# Reading the interface of a minibinder for an SRPBCC family protein

The target is a bacterial SRPBCC family protein, or possibly one domain of it: MKISQSIKLAAPADTVWTYVRDFYNFEEWQPHIVSTEKGEKDGERVVKMARGNTVLDRIATLDDDQRILAYEMVPDQILPPGVPRLEGFLATFKVNAAGESSQVDYSIAVEIPDAMKEMAEKGIGGDIAGALKGLADKFGTA

The starting design is a 65-residue minibinder: GKPSPENQKEIDALKKEAERILSPLRKKFLDHKDASPGEVFLELFHVYEKLVAPLEKRVEYLENQ

The site includes a helical stretch of the target from A115 to D127, nonpolar loop residues such as P84, L86, I112 and P113, and a more polar region around H32, R51 and N53. The binder meets it with two helices and their connecting loop. All structures and binding effects here, however plausible, are computed rather than measured.

## 1. G38E and F41R

The G38E, F41R variant and the starting design bind about equally: true or false? False; predicted binding is far worse, and both edits are dropped.

In the binder's second helix, the G38 backbone hydrogen-bonds to target G123 and D127, while F41 nestles among target I112, M116, M119, A120 and I124. The variant cannot be placed reliably. Crowding at position 38, a buried charge at 41, or both could be responsible.

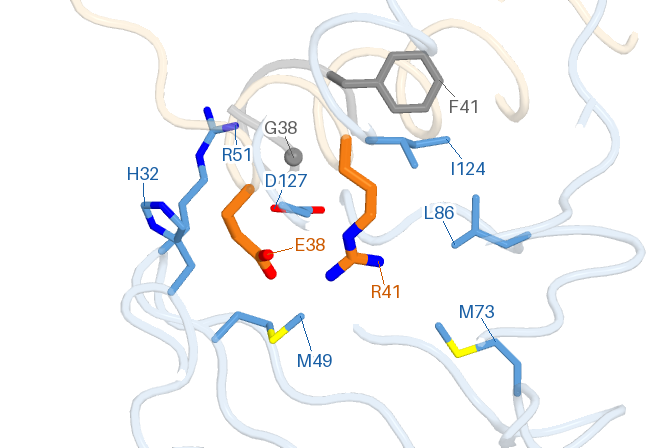
G38E and F41R near target L86, I124 and D127, with old side chains gray, new ones orange and target residues blue. In every panel, a dashed line is a polar contact in that particular model; the discussion ignores those that don't recur across predictions.

## 2. A35D

Is binding impaired by A35D? No, it is predicted to be preserved.

This loop position gives up its contact with target R51, while binder S36 and V40 come to rest against that arginine, perhaps compensating. The starting design stays.

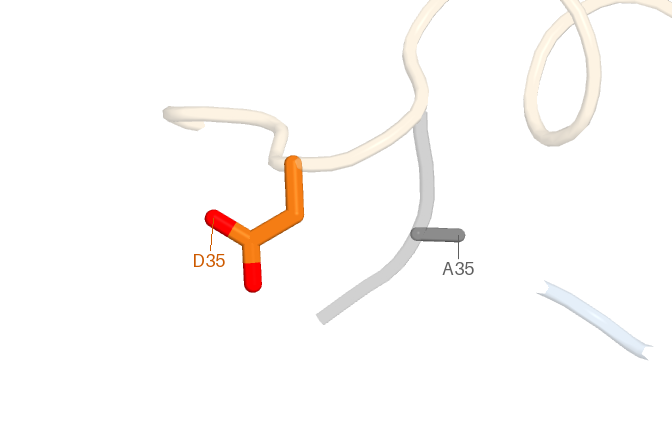
A35D, with the old binder laid onto the new pose and no target residue near enough to draw.

## 3. F29Q

Would one expect F29Q to bind less well than the best design so far? No; better binding is predicted, and the edit is carried forward.

On the first helix, phenylalanine lies against target K122 and G123. Glutamine instead contacts target M119 and hydrogen-bonds to its backbone. The ring cannot make that bond, which may explain the gain.

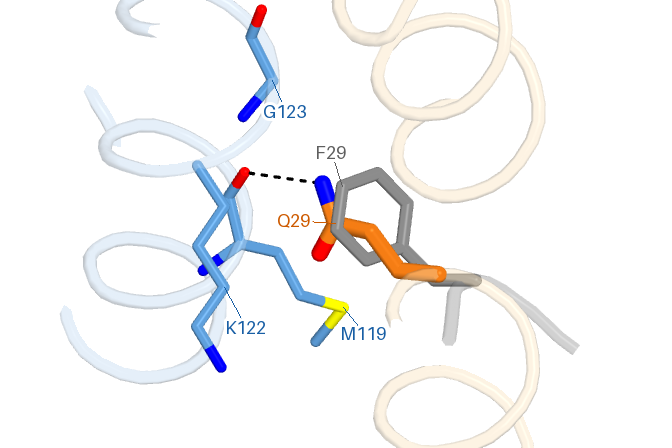
F29Q beside target M119, K122 and G123.

## 4. L22Y and Y48Q

Do L22Y and Y48Q push affinity up or down? Far down, by prediction, so neither is kept.

Binder L22 only grazes the target helix, whereas tyrosine settles against target M119. At position 48, glutamine retains target M116 but loses P113. Binder K28 also comes near the like-charged target R51. Lost packing or repulsion could contribute, but the edits cannot be judged separately.

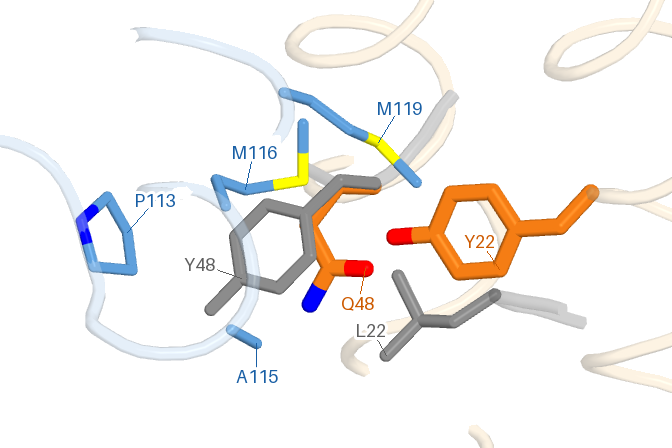
L22Y and Y48Q with target P113, A115, M116 and M119.

## 5. F41H and E43W

What's the verdict on F41H with E43W? Unfavorable, with far weaker predicted binding, and the pair is set aside.

Histidine puts a smaller, more polar ring at a hydrophobic position, and tryptophan removes the charge that forms a salt bridge with target R51. Either might be costly, but the modelled arrangement is too uncertain to show new contacts.

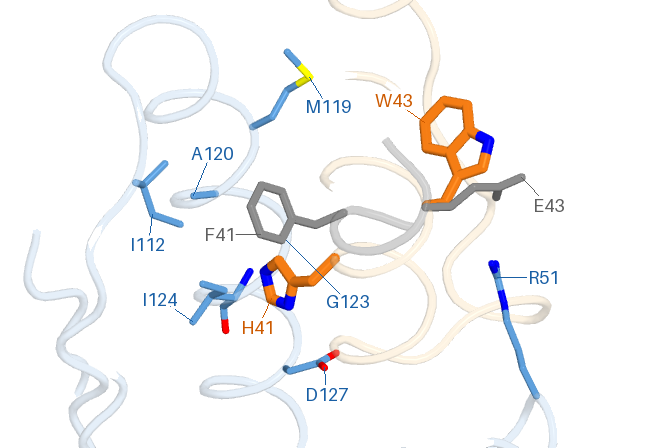
F41H and E43W laid onto the earlier design's pose, near target R51, I112, M119 and I124.

## 6. H46A

Suppose H46A is introduced: what happens to binding? It is predicted to improve, making this the best design so far.

Histidine on the second helix touches target G82, whereas alanine meets target P84. A small nonpolar group may fit this loop more comfortably. The gain comes even though binder Q29 loses both its packing and its hydrogen bond with target M119.

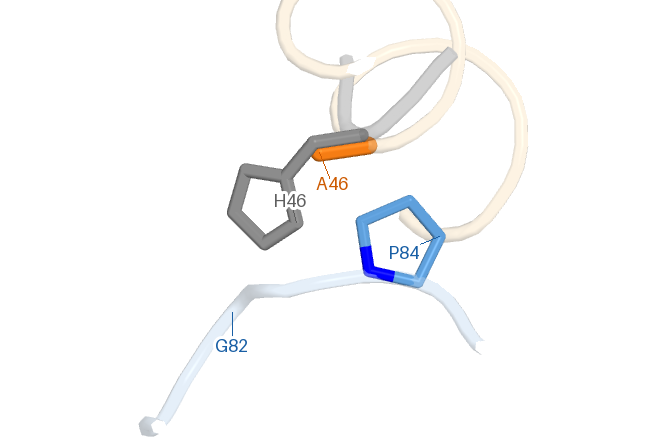
H46A next to target G82 and P84.

## 7. D34F

The D34F variant binds about as well as the best design so far: true or false? False; computed binding is worse, so D34 stays.

This loop aspartate forms a salt bridge with target R51. Phenylalanine merely brushes target A50 and R51, apparently too little to repay the lost charge pairing.

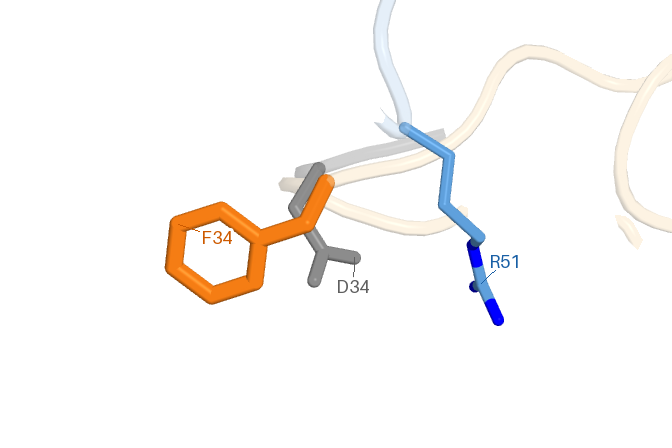
D34F beside target R51.

## 8. L25V

Is binding impaired by L25V? Yes, according to the prediction, and leucine is retained.

The contact from this first-helix position shifts from target M119 to M116, while binder L30 picks up M119. Valine's shorter reach and lower preference for helices are possible reasons for the decline.

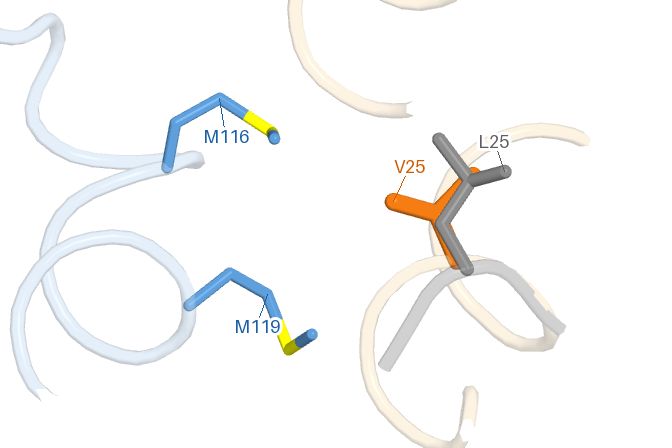
L25V with target M116 and M119.

## 9. Q29M and A35D

Would one anticipate weaker binding from Q29M with A35D? No; better binding is predicted, and both edits join H46A in the best design so far.

Binder Q29 has no stable target contact by now, while methionine's flexible, nonpolar chain reaches target M119, K122 and G123. Position 35 leaves target R51 and skims target P31, H32 and D127, and binder E39 gains a hydrogen bond to the target N53 backbone. Since A35D alone makes little difference in variant 2, methionine seems the likelier contributor, though it is not tested by itself.

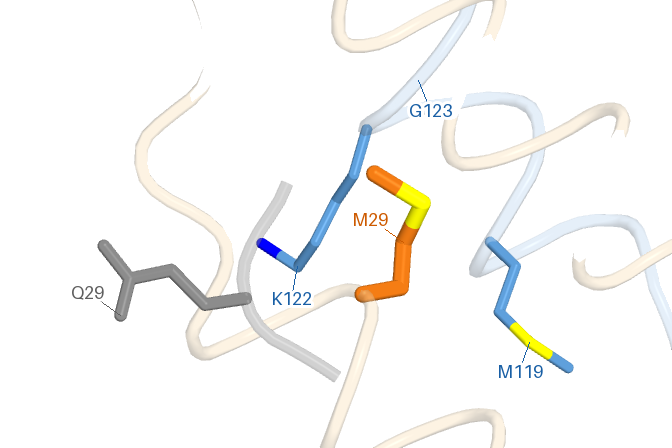
Q29M near target M119, K122 and G123, with the old binder laid onto the new pose.

## 10. E49L

Does E49L move affinity up or down? Neither direction, the prediction suggests, and E49 remains.

Both side chains make only glancing contact with target P84, so the added hydrophobic surface probably has little to rest against.

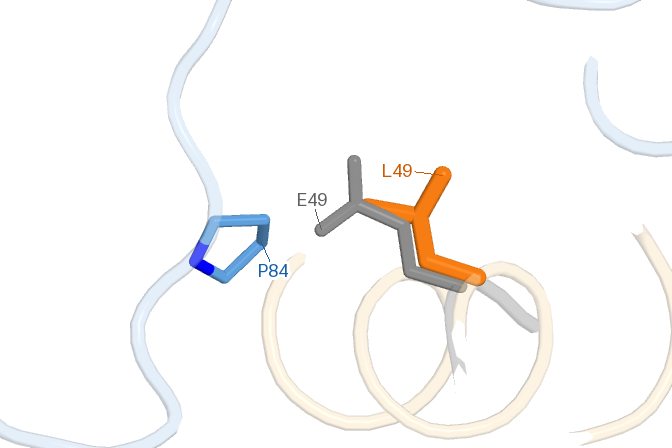
E49L near target P84.

## 11. Y48V

What's the verdict on Y48V? Unfavorable: modelled binding is far weaker, and tyrosine stays.

Tyrosine spans target P113 and M116, but valine reaches only M116, and binder L25 loses target M119. The P113 contact also disappears in variant 4, suggesting that a large ring is valuable for reaching this proline.

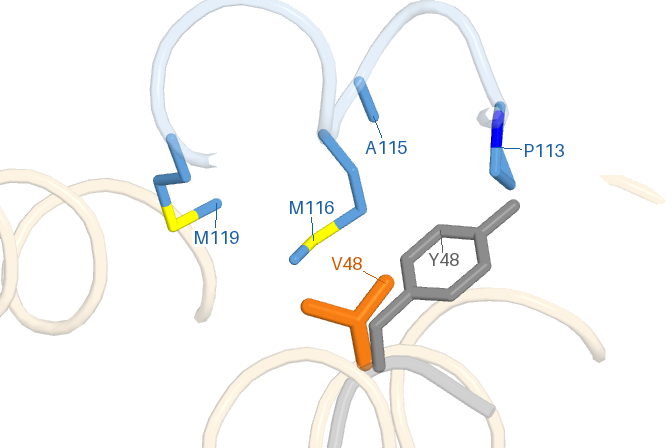
Y48V with target P113, A115, M116 and M119.

## 12. D35N

If D35N is introduced, what becomes of binding? Little change is predicted, so D35 stays.

Asparagine still lightly touches target P31 and H32, though no longer D127. Charge appears to matter little at this peripheral position.

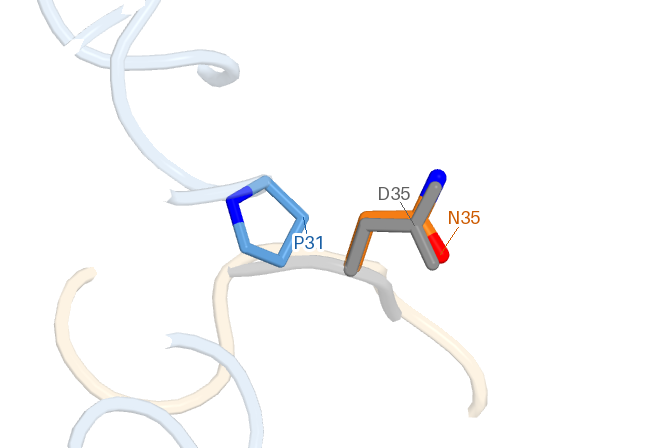
D35N beside target P31.

## 13. R26Y and E39W

The R26Y, E39W variant matches the best design so far: true or false? False; it is predicted to bind far worse and is discarded.

Tyrosine at 26 keeps the contact with target M119 and adds a hydrogen bond to the target A115 backbone. Tryptophan at 39 lies against target M49, N53 and V83, but forfeits glutamate's hydrogen bonds to the target backbone at A50, R51 and N53 and to the N53 side chain. Losing that network is a plausible cause, although neither edit is isolated.

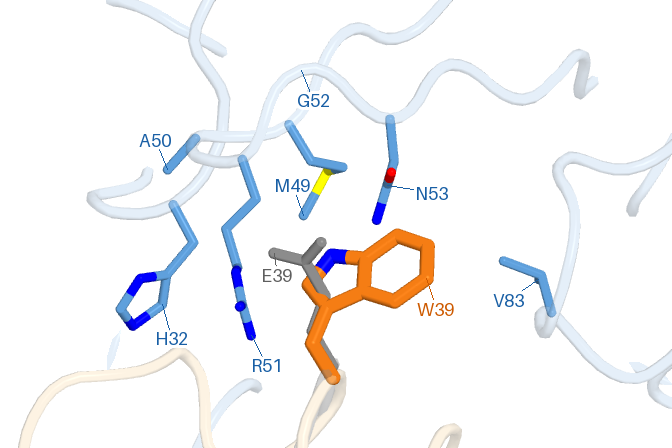
E39W among target M49, A50, R51, N53 and V83.

## 14. F41L and Y48W

Is binding impaired by F41L with Y48W? Yes, predicted binding weakens, and neither edit is adopted.

Leucine keeps target M119, A120 and I124 but loses I112 and M116, and binder F45 also loses target M116. Tryptophan preserves tyrosine's contacts with target P113 and M116. This hints at an underfilled pocket around position 41, without ruling out a cost from tryptophan.

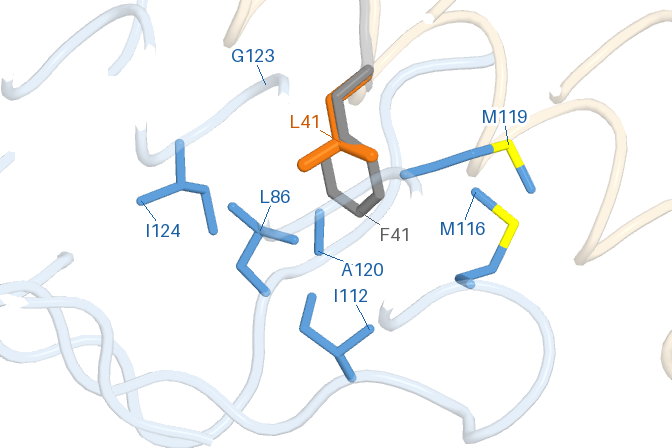
F41L amid target I112, M116, M119, A120 and I124.

## 15. P37V

Would one expect P37V to bind less well than the best design so far? Yes, weaker binding is predicted, so proline is kept.

At the start of the second helix, proline contacts target G123, G126 and D127. Valine misses D127, and the salt bridge from binder D34 to target R51 disappears, as does the contact of binder S36 with target H32. Proline's rigidity may help position the neighboring loop.

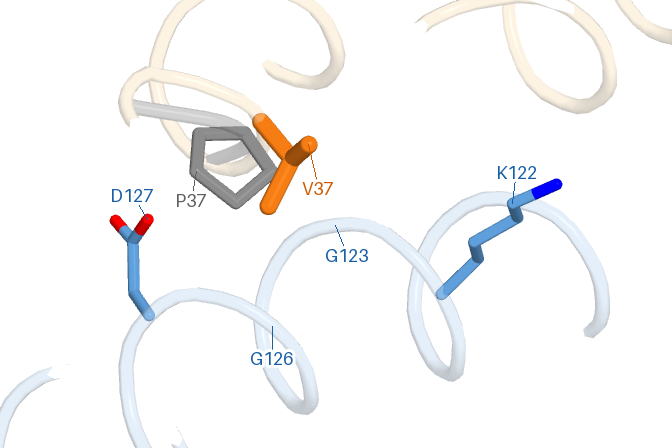
P37V with target K122, G123, G126 and D127.

## 16. F41Y

Does F41Y push affinity up or down? Neither, it seems; computed binding is about the same, and F41 stays.

Tyrosine meets the same target residues, I112, M116, M119, A120 and I124. Its similar ring presumably does the same job, with no evident benefit from the hydroxyl.

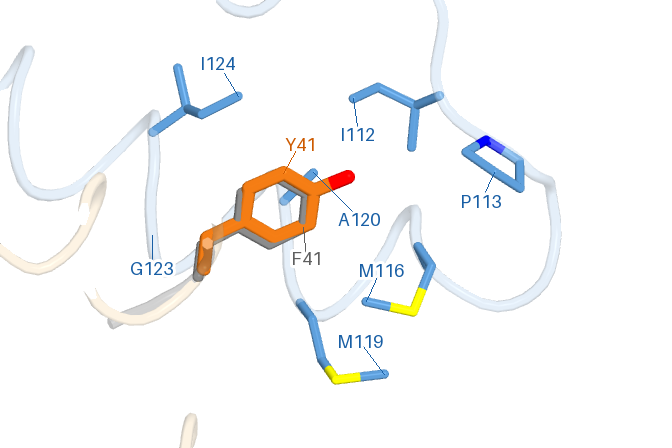
F41Y among target I112, M116, M119, A120 and I124.

## What does this target want from a binder?

The best design overall differs from the start by F29M, A35D and H46A: GKPSPENQKEIDALKKEAERILSPLRKKMLDHKDDSPGEVFLELFAVYEKLVAPLEKRVEYLENQ

It is predicted to bind far better than the start, and its interface is modelled with confidence.

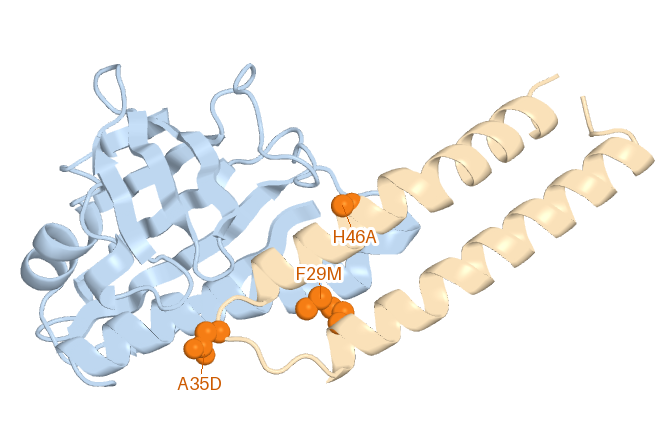
The final complex, with the target pale blue, the binder pale orange and side chains that differ from the start as orange spheres.

The predictions favor an aromatic core on the binder's second helix: phenylalanine or tyrosine at 41 to fill the hydrophobic pocket, and tyrosine at 48 to span target P113 and M116. Binder L42 and F45 add packing but are never varied. Around this core, the favored residues are a small alanine at 46, leucine at 25 and, probably, a flexible methionine at 29.

On the polar side, the predictions favor an acidic binder D34 facing target R51 and a rigid binder P37 against the target helix. Binder G38, E39 and E43 supply backbone bonds, a hydrogen-bond network and another salt bridge, respectively, and seem worth preserving, although each is edited only alongside another residue. Positions 35 and 49 tolerate the substitutions tried. The changes to avoid are those that shorten the side chains at 25 or 48, put a smaller or charged residue at 41, or trade the acids around target R51 for bulky rings.